Client: My target is a DUF3297 family protein from Betaproteobacteria. The site combines strands, loops and a little helix, and my binder is an antibody Fv.

Target: MNDTPAAPPLPDRLSLDPRSPHHVAAAFQRDIGIRLNGKERSDVEEYCISEGWVKVAAGRTVDRKGRPLLIKLKGTVEAFYR

Starting Fv: VH: EVQLVESGPSLVKPSQTLSLTCSVTGDSINLNYWNWIRKFPGNKLEFMGYIGGFGKIYYKPSLKSRISITRDTSKNQYFLQLNSVTAEDTATYYCARSTAGEPYLYGSFAYWGQGTSVTVSS VL: DIQMTQTTSSLSASLGDGITISCRASQDIGDALNWYQQKPDGTVKLLIYYTSNLASGVPSRFSGSGSGTDYSLTISNLEQEDIATYFCQQYYSLPWTFGGGTKLEIK

The predicted pose of the binder on its target:
Amino acid sequence: MNDTPAAPPLPDRLSLDPRSPHHVAAAFQRDIGIRLNGKERSDVEEYCISEGWVKVAAGRTVDRKGRPLLIKLKGTVEAFYR
Amino acid sequence: EVQLVESGPSLVKPSQTLSLTCSVTGDSINLNYWNWIRKFPGNKLEFMGYIGGFGKIYYKPSLKSRISITRDTSKNQYFLQLNSVTAEDTATYYCARSTAGEPYLYGSFAYWGQGTSVTVSS
Amino acid sequence: DIQMTQTTSSLSASLGDGITISCRASQDIGDALNWYQQKPDGTVKLLIYYTSNLASGVPSRFSGSGSGTDYSLTISNLEQEDIATYFCQQYYSLPWTFGGGTKLEIK
């Protein structure tokens, strides 16, 4: 009998930023993998499957508010629980 | 309440691998950024690296050839391995959490463990 | 790597006094500067983030200021509990780096 609640379906859009409206804390109960164009990426900060993009840090520096500078990479996005 | 606790050996012989564990409660290891920082004798602090987000890893370049940071989601723990240690690796080792969002941005460490003292000696 | 310098390694002051601790970066760090307190028992606490913002639960007698390469932590109305070592840290560019610390003692 499987009494343990399953993790929710991964959302279409998910952000690591807890202040983002696209942050879904329940999704982070399990390790999540992201692929862009079939290749797994570990450097993603936010994804959107329907719009076909991921956001990644554009280097090792931050902006004037201390936030990583993010760039959008377009492509086919897949998200999965490991 | 987020808590971090370091564990591991207090004495390691030169040329061996230092292995430390950070046990996390009050937060999921799958979210945020999980850092290793050490304090040398003489009070100098050094950021070593992190694992976080969807598996993003960073290592300080001077350590890159010797360091490995990993996490185990089933145990809610993350780990430091530092290979080929010398007496210069003698330090107190801290685990610390940072986050992608405000107010405790990316490189801001609001939560620290108590630290674990490691001596590298014959 | 960005070098962070705290030229004063120790300070001694009286209860009720104010003190200022300086921190200098080897390049402009865009206000991406934190301050930490390490108590004698070894516990570390974030005091100030992004130059001047108080971290949660930090008394208002702590304040931070600065820009570019020059930053300061000010503590007013010193209390016994302020005995600690204070570290600045930049998070403008990886690897993050810390100042050498300033130990505060109360006479």

How do they meet?

Consultant: All structures and outcomes here come from a computational model and remain unconfirmed by measurement. Binder residues carry HC for heavy chain or LC for light chain, and unprefixed residues are the target's. Numbering runs sequentially along each chain.

HC F54 in CDR-H2 sits against a hydrophobic patch formed by L14, L16, F28, I32, I34 and V44. CDR-H1 lies beside F28, while CDR-H3 and the LC meet the basic loop from R60 to P68. This design begins as the current lead.

Client: What does HC L31K/T99A do?

Consultant: The predicted effect is negative. HC L31 in CDR-H1 rests against H23 and F28, and HC T99 in CDR-H3 grazes P18. Lysine may suit those rings less well than leucine, but the variant has no reliable pose, and neither substitution is isolated.

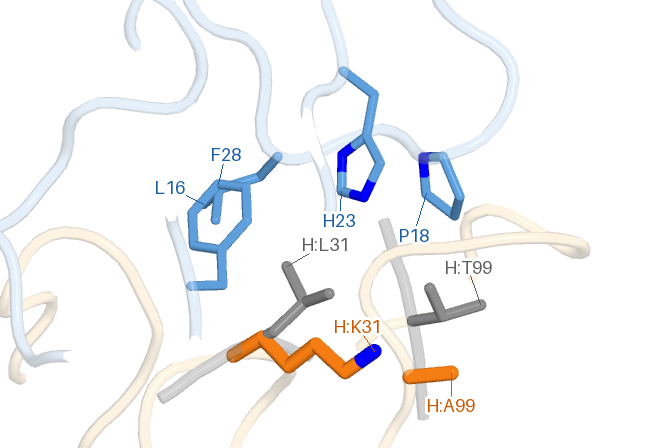
HC L31K/T99A near L16, P18, H23 and F28, with old side chains gray, new ones orange and target residues blue. In every panel, a dashed line is a polar contact in that particular model; some don't hold up in repeat predictions, and the text doesn't count them.

Client: And HC F54S with LC A32Y?

Consultant: That variant is expected to be a much weaker binder, and its placement is uncertain. Serine probably cannot cover the hydrophobic patch as phenylalanine does. Tyrosine also adds bulk in CDR-L1, where LC A32 just reaches V62.

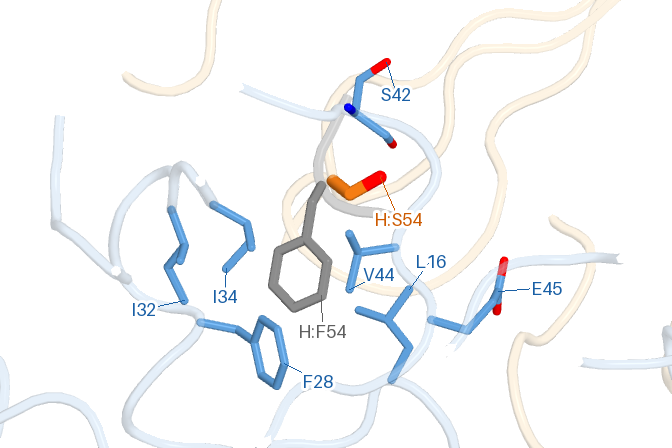
HC F54S, overlaid on the earlier pose, with L16, F28, I32, I34 and V44.

Client: What about HC F54N/Y106L?

Consultant: It underperforms badly in silico, with no dependable pose. Polar asparagine replaces the ring on the hydrophobic patch, and leucine replaces the CDR-H3 ring against P68. Either loss could contribute.

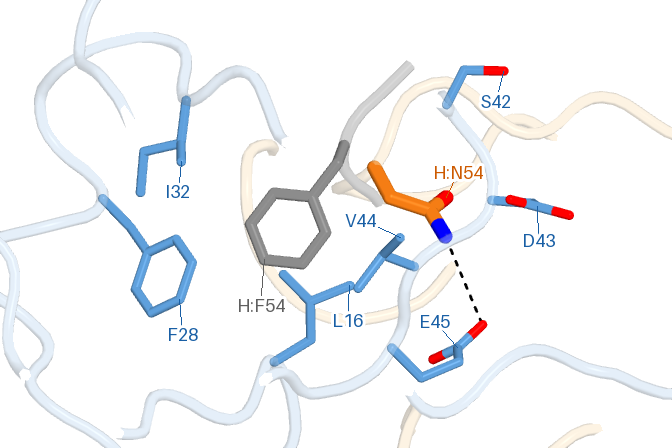
HC F54N beside L16, F28, I32 and V44.

Client: How does HC G53R/L105N fare?

Consultant: It is predicted to bind far more weakly. HC G53 lies close to L16, and HC L105 rests on G66 and R67. The new contacts are uncertain, but arginine may be too large for the space beside HC F54.

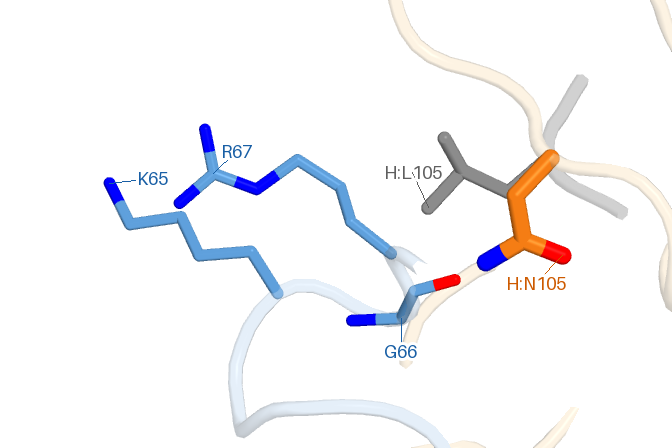
HC L105N, overlaid on the earlier pose, with K65, G66 and R67.

Client: What happens with HC G55D?

Consultant: The predicted effect is neutral, so it is not kept. Glycine only brushes S42, whereas aspartate forms a salt bridge with R82 but also approaches the like-charged D31. Attraction and repulsion may cancel. Meanwhile, a backbone hydrogen bond with S42 shifts from HC K56 to HC I57.

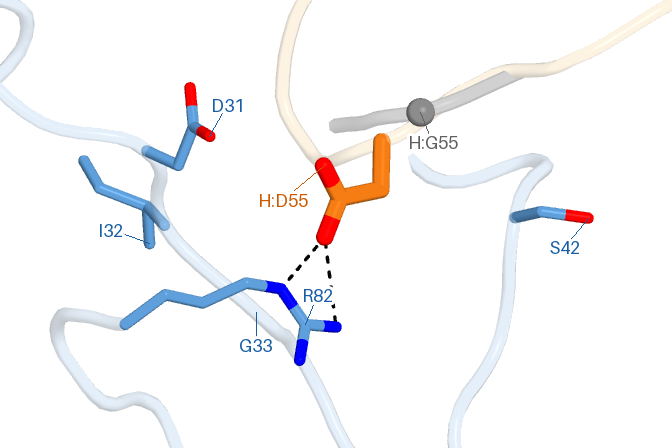
HC G55D with D31, S42 and R82.

Client: And HC L105T with LC Y91K?

Consultant: This variant outperforms the starting design in silico and becomes the current lead. HC T105 trades leucine's packing against G66 and R67 for a hydrogen bond to the G66 backbone. In CDR-L3, LC Y91 rests on G66, while its lysine replacement merely skims V62 and G66. A small hydroxyl side chain plausibly suits exposed backbone, though the gain belongs to the pair.

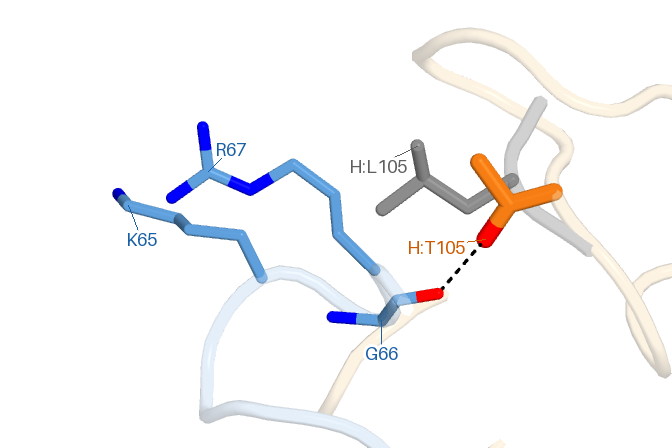
HC L105T beside K65, G66 and R67.

Client: What does HC N32L do on that background?

Consultant: It is predicted to bind more tightly and is carried forward. Neither residue at this CDR-H1 position touches the target consistently. Elsewhere, HC F54 gains packing with E45, and HC K56 with L16 and V44. Hydrogen bonds disappear between HC S28 and F28, HC Y33 and E45, and HC K56 and S42. The effect may be indirect, since these contacts do not clearly explain it.

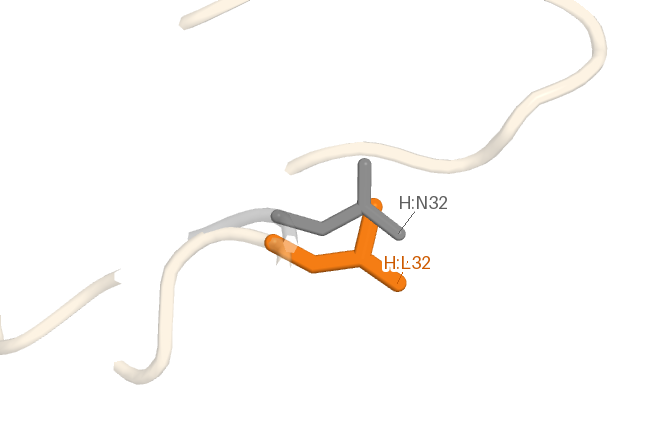
HC N32L, with no target residue close enough to draw.

Client: How about HC L31V with LC Y50D?

Consultant: The predicted effect is strongly negative. The shorter valine keeps F28 but loses H23. In the current lead, LC Y50 in CDR-L2 lies against G66 and hydrogen-bonds to its backbone, whereas aspartate scarcely reaches R64. Lost packing may outweigh any attraction to the basic loop, even though HC Y33 regains its bond to E45.

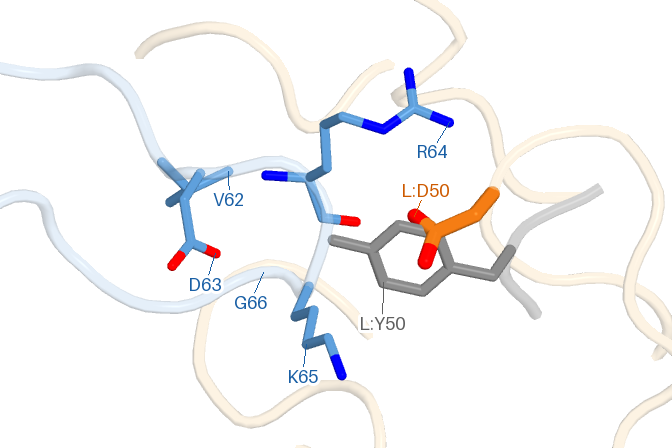
LC Y50D beside the target loop from V62 to G66.

Client: And LC K91V/S93Q?

Consultant: It is expected to be a weaker binder. Valine, like lysine, only grazes V62. Glutamine turns serine's faint contact with R60 and T61 into packing and a hydrogen bond with R60. That looks helpful, so the contacts leave the result unexplained.

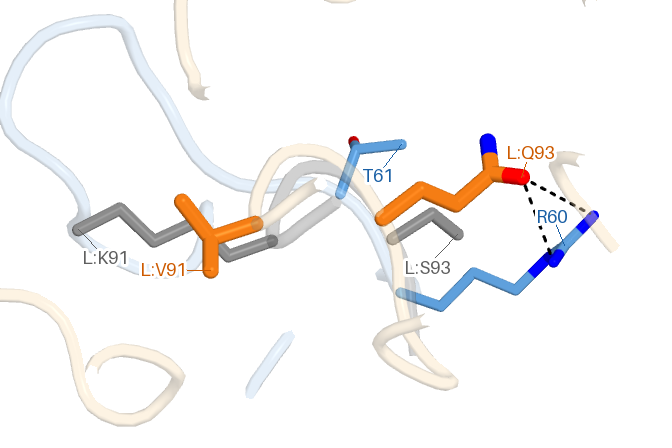
LC K91V/S93Q with R60 and T61.

Client: What comes of HC L31W/Y106F?

Consultant: Much weaker binding is predicted. Tryptophan keeps H23 and F28 and adds P18, while phenylalanine preserves packing with V62 and P68. However, HC K56 loses D43 and V44, and HC I57 loses its backbone bond with S42. The larger ring may displace CDR-H2, at a cost that new contacts from HC N30 and LC Y50 do not repay.

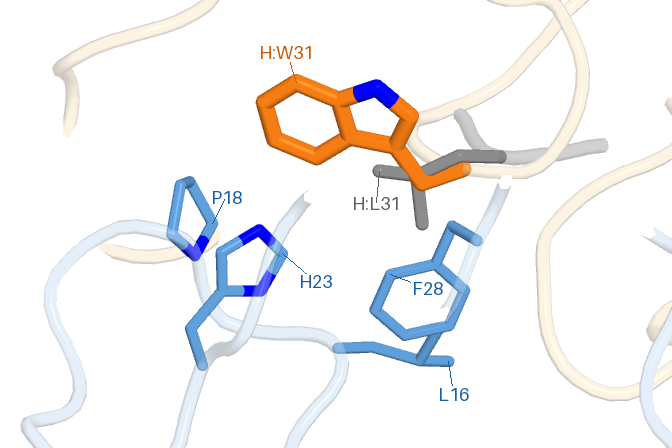
HC L31W among L16, P18, H23 and F28.

Client: What about HC G53W/Y104L?

Consultant: It underperforms the current lead by a wide margin in silico and cannot be placed reliably. Tryptophan may crowd the space near L16, while leucine removes the ring that HC Y104 lays against P18.

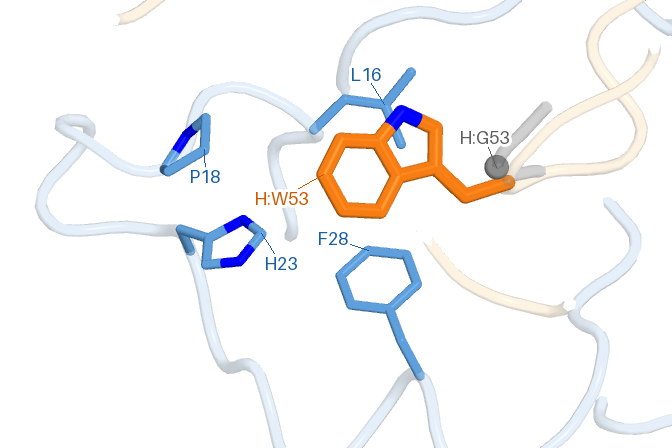
HC G53W near L16, P18, H23 and F28.

Client: And HC G53S with LC S93P?

Consultant: The predicted effect is strongly negative, and the pose is unresolved. Large and small replacements of HC G53 alike accompany losses, suggesting that this spot near L16 needs glycine's size or flexibility. Each comes with another substitution, though, and here proline could distort CDR-L3 beside R60 and T61.

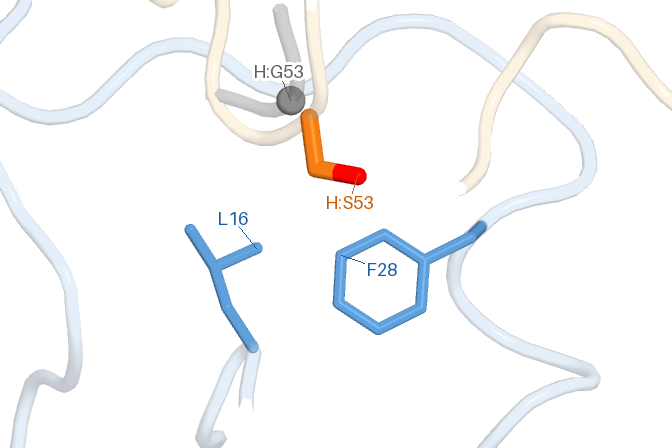
HC G53S near L16 and F28.

Client: What does HC F54W do alone?

Consultant: It is expected to be a far weaker binder. In the current lead, phenylalanine contacts the hydrophobic patch plus E45 and Y47, while the tryptophan variant has no trustworthy placement. Being aromatic is apparently insufficient, and the ring's size and shape probably matter.

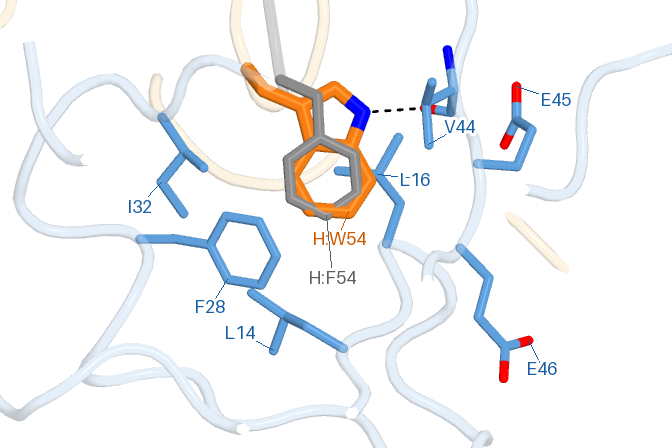
HC F54W with L14, L16, F28, I32, V44 and E45.

Client: And HC Y58L?

Consultant: Predicted binding is essentially unchanged, and the current lead stays. This CDR-H2 tyrosine leans on R60, while leucine makes no lasting contact, so that packing seems to contribute little.

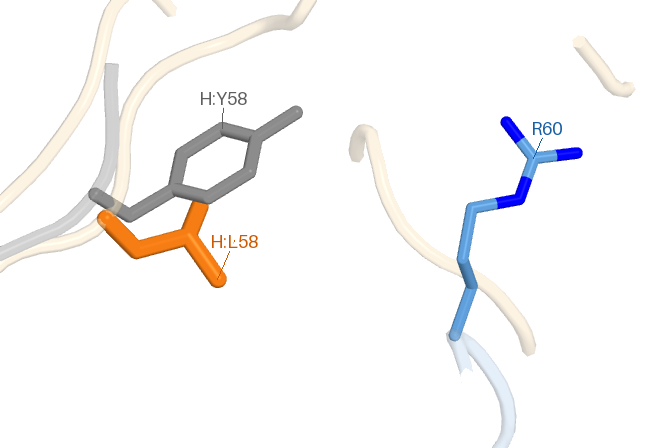
HC Y58L beside R60.

Client: How does HC N30D/Y106W compare?

Consultant: It is predicted to bind much more weakly, with no clear pose. HC N30 hydrogen-bonds to the backbone of F28 and Q29 and touches R30. Aspartate lacks asparagine's side-chain hydrogen-bond donor, and tryptophan may fit poorly where HC Y106 meets V62 and P68.

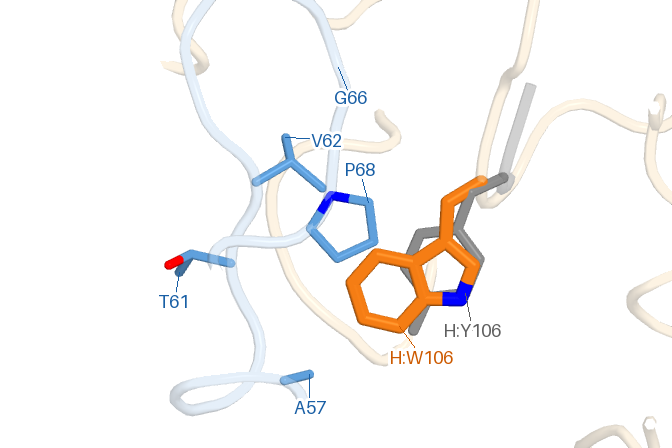
HC Y106W near T61, V62, G66 and P68.

Client: What about HC G101Y/P103D?

Consultant: The predicted effect is positive, making this the current lead. Neither original CDR-H3 residue has a steady target contact. HC Y101 now lies against L16, D17, P18 and E45, with a hydrogen bond to E45 and another from its backbone to R19. HC D103 forms salt bridges with K65 and R67, and HC Y104 gains packing and a backbone bond with K65. The ring appears to cover unused surface while the acid complements the basic loop, but their shares are unknown.

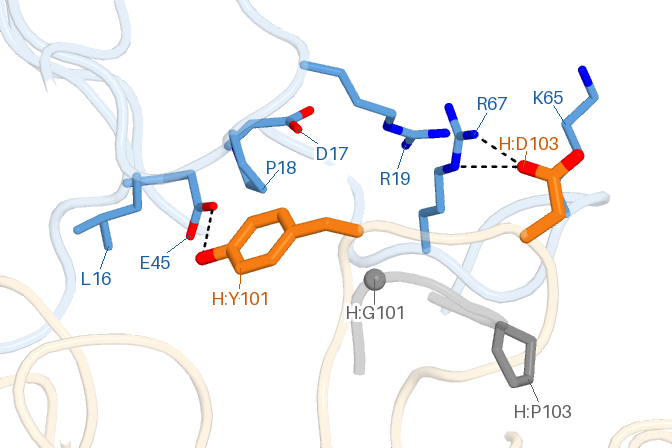
HC G101Y/P103D, with the old binder overlaid on the new pose, near L16, P18, R19, E45, K65 and R67.

Client: And HC Y101G/Y106Q?

Consultant: That variant underperforms in silico. Glycine gives up the contacts of HC Y101, and glutamine loses V62 and P68. HC D103 also loses its salt bridge with K65, which suggests that these CDR-H3 residues support one another.

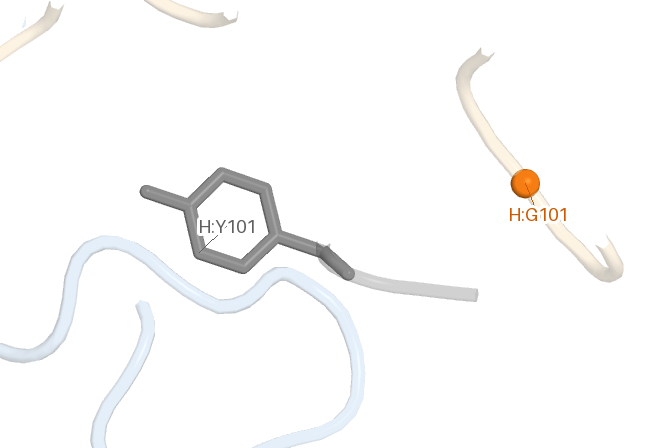
HC Y101G, with the old binder overlaid on the new pose and no target residue close enough to draw.

Client: What does HC Y106Q do by itself?

Consultant: It is predicted to bind more weakly. Glutamine loses V62 and only brushes P68. HC Y101 also loses L16 and D17, while contacts shift around HC N30 and HC K56. The HC Y106 ring may therefore both cover the target loop and steady CDR-H3.

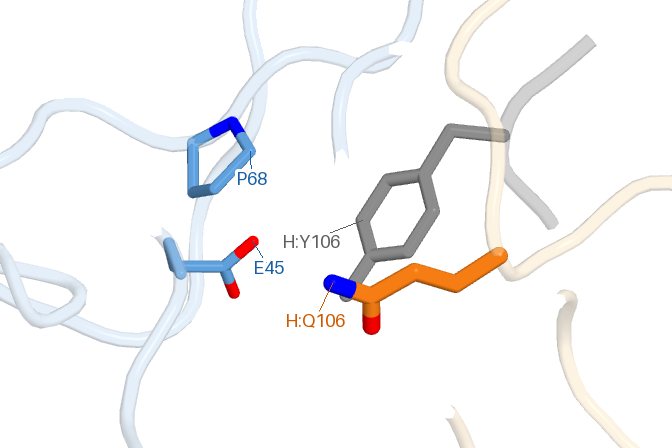
HC Y106Q, with the old binder overlaid on the new pose, shown with E45 and P68.

Client: Which design is best overall?

Consultant: The one carrying HC N32L/G101Y/P103D/L105T and LC Y91K. It is expected to be a much stronger binder than the start, and its interface is modelled with confidence.

Final Fv: VH: EVQLVESGPSLVKPSQTLSLTCSVTGDSINLLYWNWIRKFPGNKLEFMGYIGGFGKIYYKPSLKSRISITRDTSKNQYFLQLNSVTAEDTATYYCARSTAYEDYTYGSFAYWGQGTSVTVSS VL: DIQMTQTTSSLSASLGDGITISCRASQDIGDALNWYQQKPDGTVKLLIYYTSNLASGVPSRFSGSGSGTDYSLTISNLEQEDIATYFCQQKYSLPWTFGGGTKLEIK

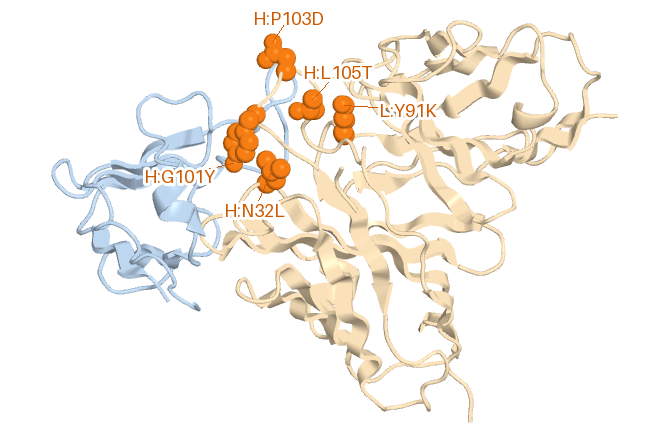
The whole final complex, with the target pale blue, the binder pale orange and side chains that differ from the start as orange spheres.

Client: So what does this target want from a binder?

Consultant: The predictions favor phenylalanine at HC 54 on the hydrophobic patch, probably with glycine at HC 53. In CDR-H1, they favor asparagine at HC 30 for the F28 backbone, leucine at HC 31 against H23 and F28, and leucine at HC 32, which seems to act indirectly.

In CDR-H3, they favor tyrosine at HC 106 against V62 and P68, and tyrosine at HC 101 reaching E45, paired with aspartate at HC 103 facing K65 and R67. HC T105 and LC K91 are likewise supported only as a pair. The modelled interface also includes salt bridges from HC K56 to E45 and framework HC R71 to D31, plus backbone bonds from HC I57 to S42, LC Y92 to V62 and LC L94 to R60.

The clearest things to avoid are tryptophan at HC 54 and glutamine at HC 106. Paired substitutions also argue against small polar residues at HC 54, aspartate at HC 30 or LC 50, and replacing HC G53 or HC L31. An added contact does not guarantee tighter predicted binding, especially when it brings like charges together or comes at the expense of existing packing.